Target, a cupin type-2 domain-containing protein: MADGGMTVTKFESKSHNNPDEVRSPDKTRVEVVRLPGFTLGRLNMEPGWKWSECVKPVVKTDSCQVSHVGYVVSGTLTVKMNDGTQKTFEPGTSYTIPPGHDAWVEGNERFVCIEVMSAEQFAKPA

Starting antibody Fv: VH: QVQLQQSDAELVKPGASVKISCKASGYTLSSLFIHWAKQKPEQGLEWIGYIDSREGIAKYNEKFKGKATLTADKSSSTAYMQLNSLTSEDSAVYFCKRESGRHWGQGTTLTVSS VL: DIQMTQSPASLSVSVGETVTITCRASENVFGYLAWYQQKQGKSPQLLVYAADNLADGVPSRFSGSGSGTQYSLKINSLQSEDFGSYYCQHTFTETDTFGGGTRLEIK

A model of the two together, with the target as the first chain:
Amino acid sequence: MADGGMTVTKFESKSHNNPDEVRSPDKTRVEVVRLPGFTLGRLNMEPGWKWSECVKPVVKTDSCQVSHVGYVVSGTLTVKMNDGTQKTFEPGTSYTIPPGHDAWVEGNERFVCIEVMSAEQFAKPA
Amino acid sequence: QVQLQQSDAELVKPGASVKISCKASGYTLSSLFIHWAKQKPEQGLEWIGYIDSREGIAKYNEKFKGKATLTADKSSSTAYMQLNSLTSEDSAVYFCKRESGRHWGQGTTLTVSS
Amino acid sequence: DIQMTQSPASLSVSVGETVTITCRASENVFGYLAWYQQKQGKSPQLLVYAADNLADGVPSRFSGSGSGTQYSLKINSLQSEDFGSYYCQHTFTETDTFGGGTRLEIK
Repeated sequence: MADGGMTVTKFESKSHNNPDEVRSPDKTRVEVVRLPGFTLGRLNMEPGWKWSECVKPVVKTDSCQVSHVGYVVSGTLTVKMNDGTQKTFEPGTSYTIPPGHDAWVEGNERFVCIEVMSAEQFAKPA
Repeated sequence: QVQLQQSDAELVKPGASVKISCKASGYTLSSLFIHWAKQKPEQGLEWIGYIDSREGIAKYNEKFKGKATLTADKSSSTAYMQLNSLTSEDSAVYFCKRESGRHWGQGTTLTVSS
Repeated sequence: DIQMTQSPASLSVSVGETVTITCRASENVFGYLAWYQQKQGKSPQLLVYAADNLADGVPSRFSGSGSGTQYSLKINSLQSEDFGSYYCQHTFTETDTFGGGTRLEIK
């Protein structure tokens, strides 16, 4: 028996191409899918995306305060924590990002990721 | 810098089909969501739909389902809108644009006349 | 779909005056609202995004405001190059909707 295991009781699916909710701040598209007991987001950020330019105007905080757990499907994202620590995520990377950061897309490829639970809060208007 | 270059004006007969192109430069087409809008002379803008150029998945305003078909060709970096069964009501300027709204194509004038 | 009602439909004003254009959404769009300017025979150009943020290169005489279902574009001290049409658009859902437009004519 595995610690932290999740029990699901319903056999359901829903495509992120047909999401329950969409949030589209500048250069951003968040496709939210709600399944029994948890929420997934497919996040899309265009080239030139930066949280402080594209999302901050909607959420109106000094830095992103969302906790992220995710997986990079494509593209490249650099995350800078408020303390100056910086990491760059490439496709195939699983990540956690605590509150207090900025981020930007590198290069000319769309950044695409799947995030768990954080999608309820990301780009939510103040 | 992103630029969207649309195909030239078209004059076509009722009942025909037309395919309008929107070529992206500056970024790869698959990095973009491309939207299309219609504007009849001296009228407002009407949203047609978009294509997620990475996934090849299109979504449409219900009014344009069956009228418009959106596709993307990554190898030529070009998005397309095909309009079918043309009538005079389809005469308009058609625009492509990025989802962010920062870049629009120059517009393609379609005239449907017998 | 969320409907956008824009007013007035047209307006005739003098250079130096202040203009306010309004946009009402049928449902809350949570500040996901853009304003565009369109000159005769040209493509629309982005003025304001996220309700109150000016796009790069847009003069400071333009400002956006609003929340919920009510949004406004204000142009202080109108200049001759400001004539044209103005459109709002919500960007809250996957189906974008434009307002009906406002034609701004300079006396």

Binder residues are prefixed H: (heavy) or L: (light), target residues are unprefixed, and each chain is numbered sequentially. The heavy chain met target strands carrying R29, N44 and R110, while the light chain covered the S24–D26 loop, helical P57 and V58, and P125. All structures and outcomes here were computed, not measured, and real binding may differ.

## Variant 1

H:D52E lengthened a CDR-H2 acid that paired with R110 near E31. L:Y32L replaced a CDR-L1 ring that lay against S24, P25, V58 and P125 and hydrogen-bonded to the A123 backbone. The variant scored far below the starting design. It could not be placed reliably, leaving the cause unclear.

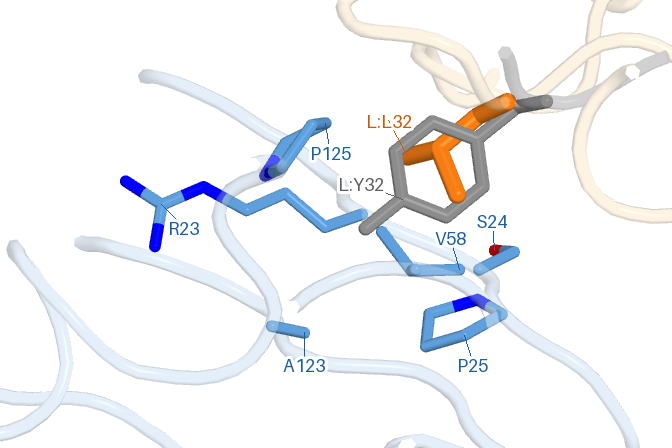
L:Y32L near P25, V58 and A123, with the old side chain gray, the new one orange and target residues blue. Dashes in these pictures mark polar contacts in a single prediction; the text follows the consensus of the predictions, so the two can differ.

## Variant 2

H:Y27R removed a CDR-H1 ring touching P47 and N108, while L:Y32D revisited the CDR-L1 tyrosine. Predicted affinity was lower. H:R27 paired with E46 but approached positive K27, and L:D32 only grazed V22 and R23. Losing the tyrosine's broad packing may have outweighed the new salt bridge.

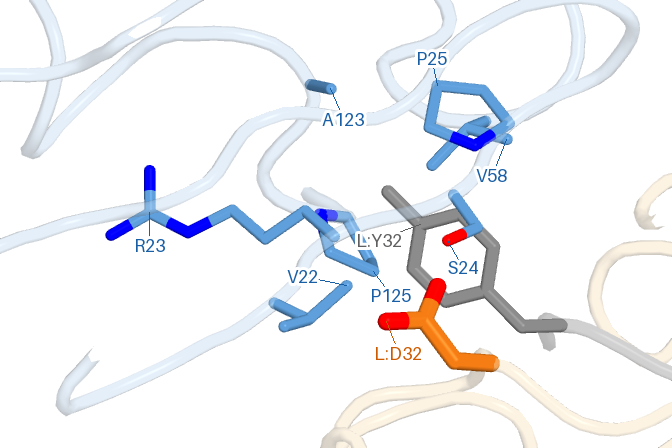
L:Y32D near V22, R23 and P25.

## Variant 3

H:F33G stripped away a CDR-H1 ring resting on R29, N44 and R110. H:K59R replaced a lysine hydrogen-bonded to N17 and N18. This was a much poorer predicted binder, with no dependable pose. Glycine may have left a cavity between the arginines.

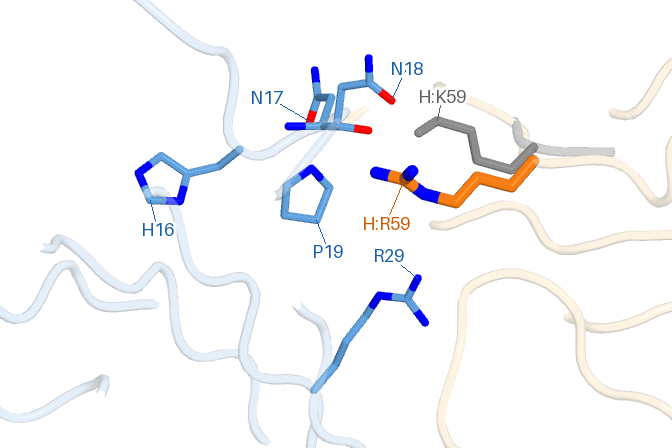
H:K59R, overlaid on the earlier pose, near N17 and N18.

## Variant 4

L:F30I, L:Y32R and L:Y49F altered aromatics touching P125, the P25/V58 patch and D26, respectively. Together they were expected to hurt badly. The binding geometry became uncertain, possibly because two rings that suited proline surfaces were gone.

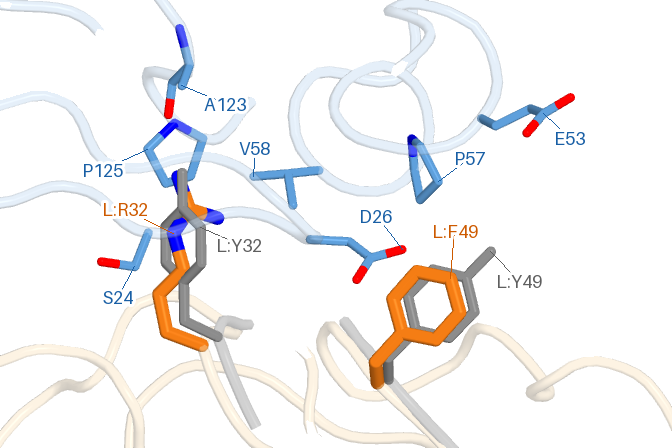
L:Y32R and L:Y49F, overlaid on the earlier pose, near D26, V58 and P125.

## Variant 5

H:S31Y enlarged a serine tucked against P47, E109 and R110. H:R98Q neutralized the CDR-H3 partner of E46, and L:Y49D put an acid in a framework position touching D26. Predicted affinity was far lower. No reliable complex emerged; crowding, a lost salt bridge and repulsion were all plausible.

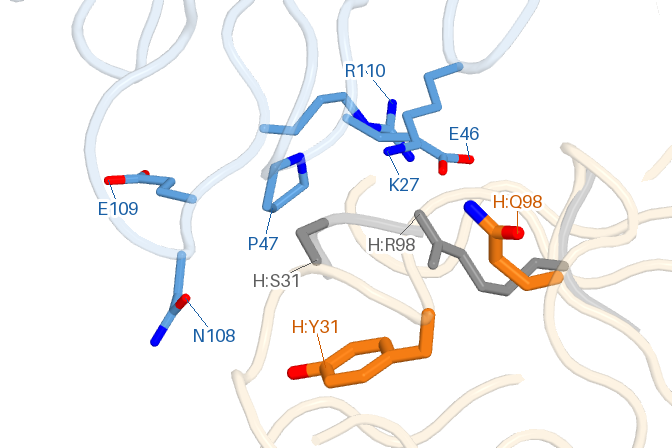
H:S31Y and H:R98Q, overlaid on the earlier pose, near E46, P47 and R110.

## Variant 6

H:Y27Q, H:S100L and L:Y49R changed residues lying against P47/N108, K27 and D26, respectively. The combination scored well below the starting design. With its placement unresolved, no contacts explained the drop.

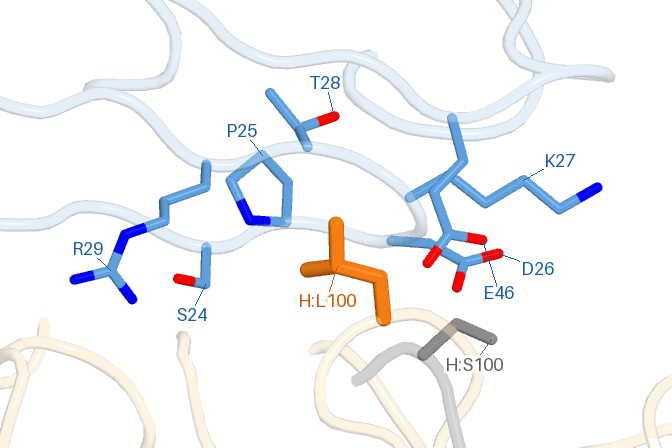
H:S100L near D26 and K27.

## Variant 7

H:F33R replaced the ring against R29 and R110, and H:D52S removed an acid paired with R110. A far poorer predicted binder resulted. Its pose was uncertain, but adding positive charge while removing negative charge probably suited these arginines badly.

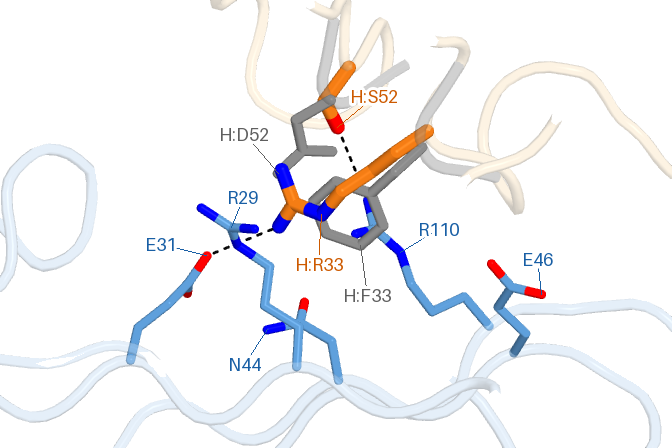
H:F33R and H:D52S near R29 and R110.

## Variant 8

H:F33D exchanged the same ring for an acid, while L:E94I removed a CDR-L3 salt bridge to R29. The pair was expected to hurt. H:D33 bridged to both arginines and L:I94 touched V22, but H:Y50 lost its hydrogen bond to R29. Charge pairing apparently could not repay the lost contacts.

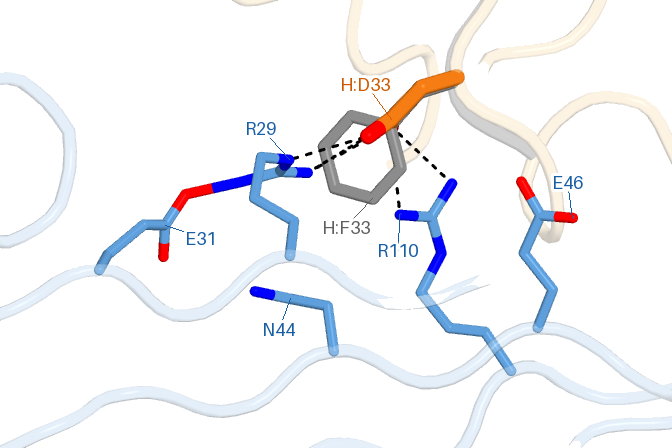
H:F33D near R29, N44 and R110.

## Variant 9

H:S31N modified the serine beside P47, E109 and R110, and L:D52E lengthened the CDR-L2 partner of K60. Predicted affinity was higher, and this variant became the current lead. H:N31 touched P47 and hydrogen-bonded to the R110 backbone, whereas L:E52 only brushed K60. The amide may have fitted the strand edge better, though neither mutation was tested alone.

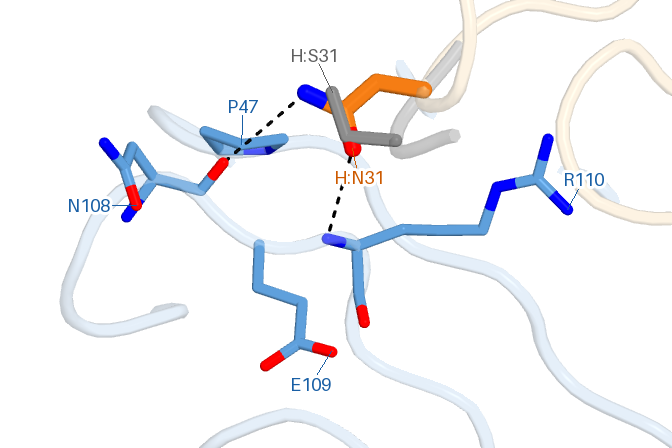
H:S31N near P47 and R110.

## Variant 10

H:L32R changed a residue whose backbone bonded to R110. H:Y50N shortened a CDR-H2 side chain that rested on and hydrogen-bonded to R29. The variant scored far below the current lead and had no trustworthy pose. Asparagine was probably too short to support R29 as tyrosine had.

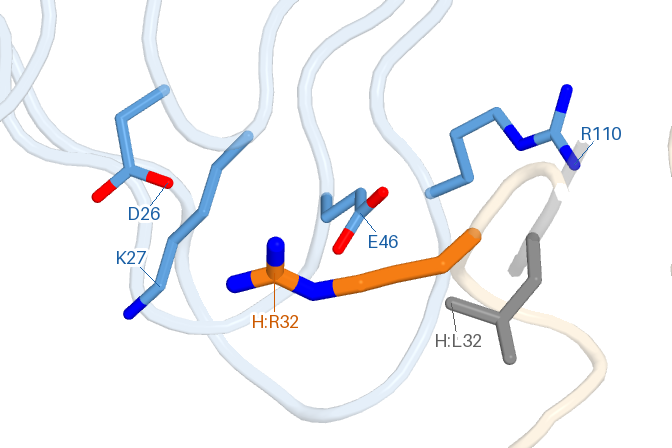
H:L32R near K27, E46 and R110.

## Variant 11

H:F33R, again replacing the ring on R29 and R110, accompanied L:E94H, at a position now touching N18 and P19. Predicted affinity fell steeply. The pose was again unresolved, consistent with repulsion among three arginines.

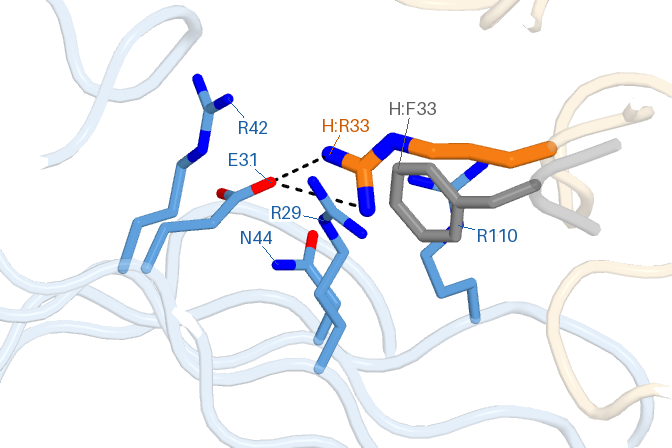
H:F33R near R29, N44 and R110.

## Variant 12

H:E55Y replaced a CDR-H2 acid lacking steady contacts. L:N53T changed a residue hydrogen-bonded to K60, and L:T91S trimmed one that grazed V22. This better predicted binder became the current lead. The pose shifted: H:Y55 packed against and hydrogen-bonded to R42 and N44, and the H:F33 backbone bonded to E46. Both new light-chain residues made only marginal contact, so the tyrosine was the likeliest contributor, although it was not isolated.

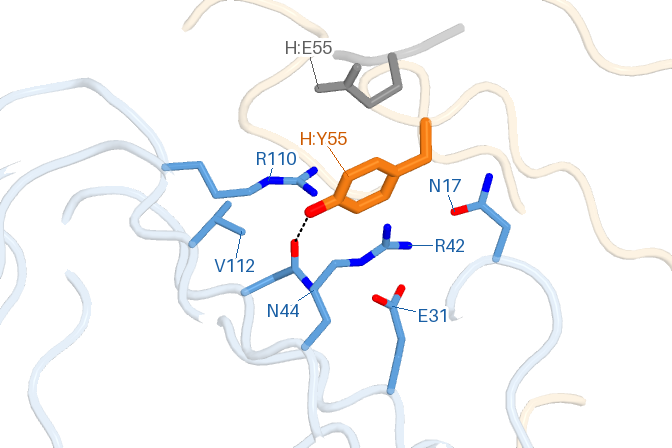
H:E55Y near R42 and N44.

## Variant 13

H:R54L removed an arginine that bonded to S74 and lay against V112 and like-charged R110. H:R102K altered the CDR-H3 residue that paired with D26 and rested on K27. The result scored far below the current lead. H:L54 touched only R110; H:K102 kept the salt bridge but lost the K27 packing. These losses, with the H:F33 contacts to E46 also gone, may have loosened the interface.

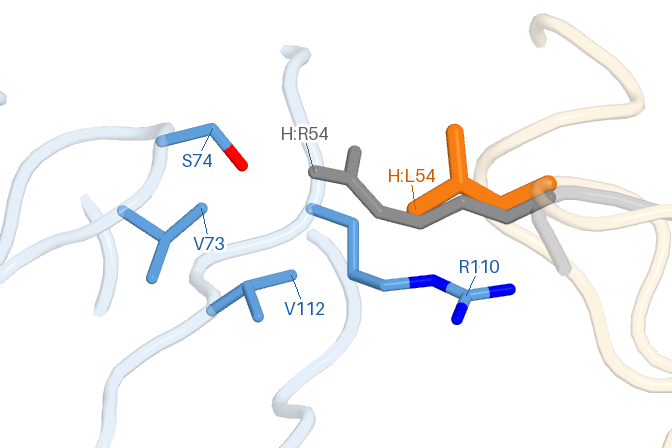
H:R54L near S74, R110 and V112.

## Variant 14

H:F33Y added a hydroxyl to the ring touching R29, N44, E46 and R110. H:I57Q made a CDR-H2 contact with N17 polar. This was a poorer predicted binder. New hydrogen bonds reached R110 and the N17 backbone, but H:Y33 no longer touched N44 or E46, suggesting a less snug fit.

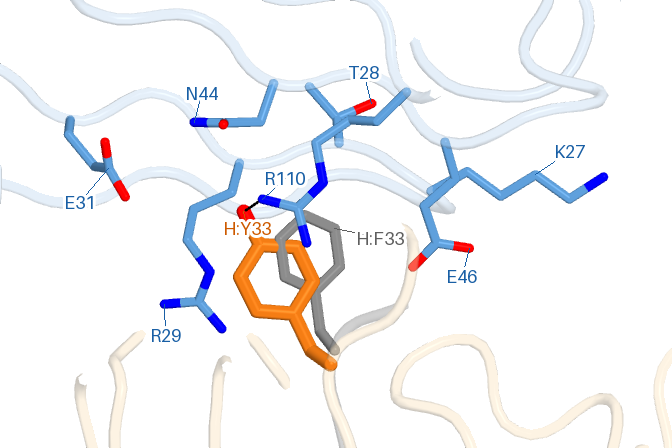
H:F33Y near R29, N44, E46 and R110.

## Variant 15

H:F33M swapped that ring for a flexible chain, and H:Y55F deleted the hydroxyl from the tyrosine bonded to R42 and N44. The mutations were expected to hurt severely. No convincing pose was found, and either lost feature could have mattered.

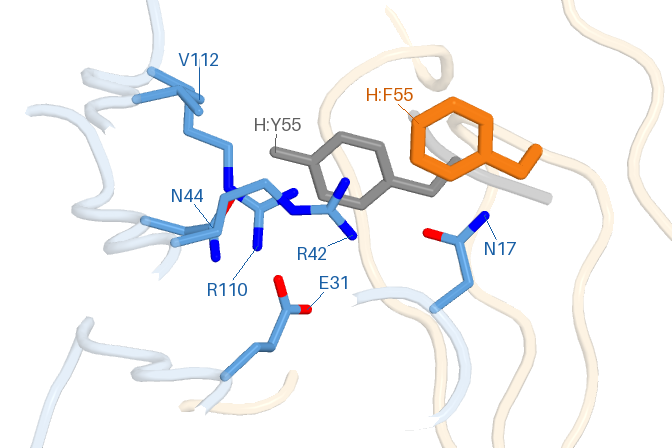
H:Y55F near R42 and N44.

## Variant 16

H:Y50E, H:R54E and L:E52W replaced residues contacting R29, S74/R110/V112 and K60, respectively. Predicted affinity was much lower, and the placement was unreliable. Although acids can complement arginines, the lost ring on R29 and lost salt bridge to K60 may have counted for more.

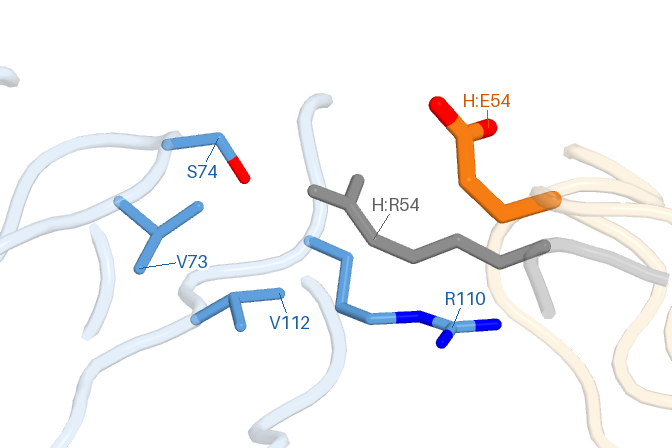
H:R54E near S74, R110 and V112.

## Variant 17

H:R54L again removed the arginine beside R110. H:E99Q neutralized a CDR-H3 acid that bonded to S24 and paired with R29. The variant scored above the current lead and replaced it. H:L54 rested on R110 without repulsion, while H:Q99 packed against R29 and hydrogen-bonded to it and the T28 backbone. Unlike glutamate, glutamine can donate hydrogen bonds, which may have helped. Since variant 13 shared H:R54L, the contrast pointed to the accompanying mutations: H:E99Q helping, H:R102K hurting, or both.

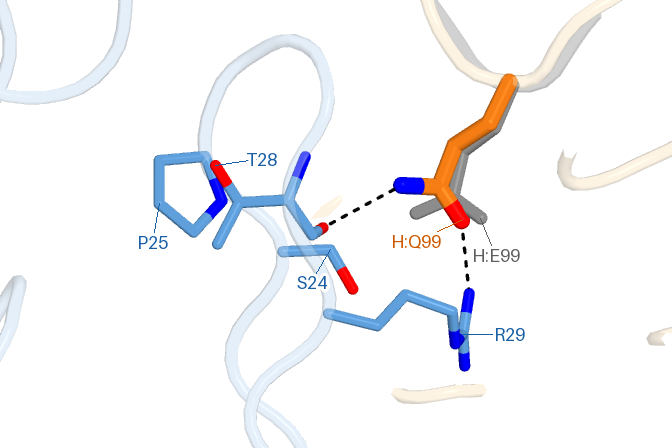
H:E99Q near S24, T28 and R29.

## What the target favored

The best design, variant 17, scored far above the start and had a confidently modelled interface. It carried H:S31N, H:R54L, H:E55Y, H:E99Q, L:D52E, L:N53T and L:T91S.

Final sequence: VH: QVQLQQSDAELVKPGASVKISCKASGYTLSNLFIHWAKQKPEQGLEWIGYIDSLYGIAKYNEKFKGKATLTADKSSSTAYMQLNSLTSEDSAVYFCKRQSGRHWGQGTTLTVSS VL: DIQMTQSPASLSVSVGETVTITCRASENVFGYLAWYQQKQGKSPQLLVYAAETLADGVPSRFSGSGSGTQYSLKINSLQSEDFGSYYCQHSFTETDTFGGGTRLEIK

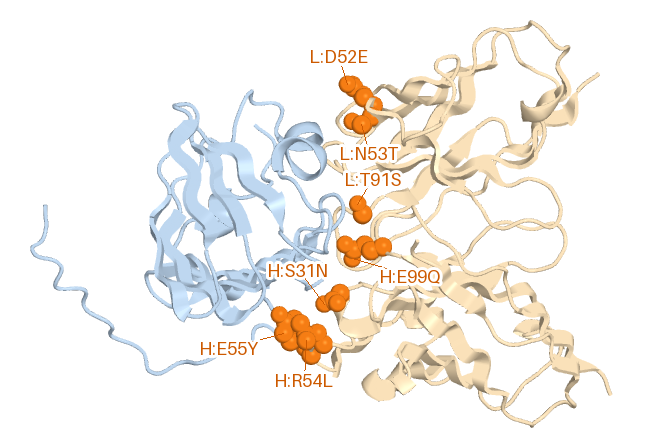
The final complex, with the target pale blue, the binder pale orange and mutated side chains as orange spheres.

Because mutations came in groups, individual preferences remained inferences. The predictions favored surrounding R29, N44 and R110 with aromatic and neutral polar side chains: phenylalanine at H:33, tyrosines at H:50 and H:55, and amides at H:31 and H:99. Leucine was acceptable at H:54. Salt bridges accompanied this core, joining H:D52 to R110, L:E94 to R29, H:R98 to E46, H:R102 to D26 and L:E52 to K60. The rings of H:Y27, L:F30, L:Y32 and L:Y49 covered the flanks.

The predictions argued against adding positive charge at H:33 and against trading interface rings for small or charged residues, even when new salt bridges formed. Every variant that replaced H:F33, H:Y50, L:Y32 or L:Y49 was a poorer predicted binder.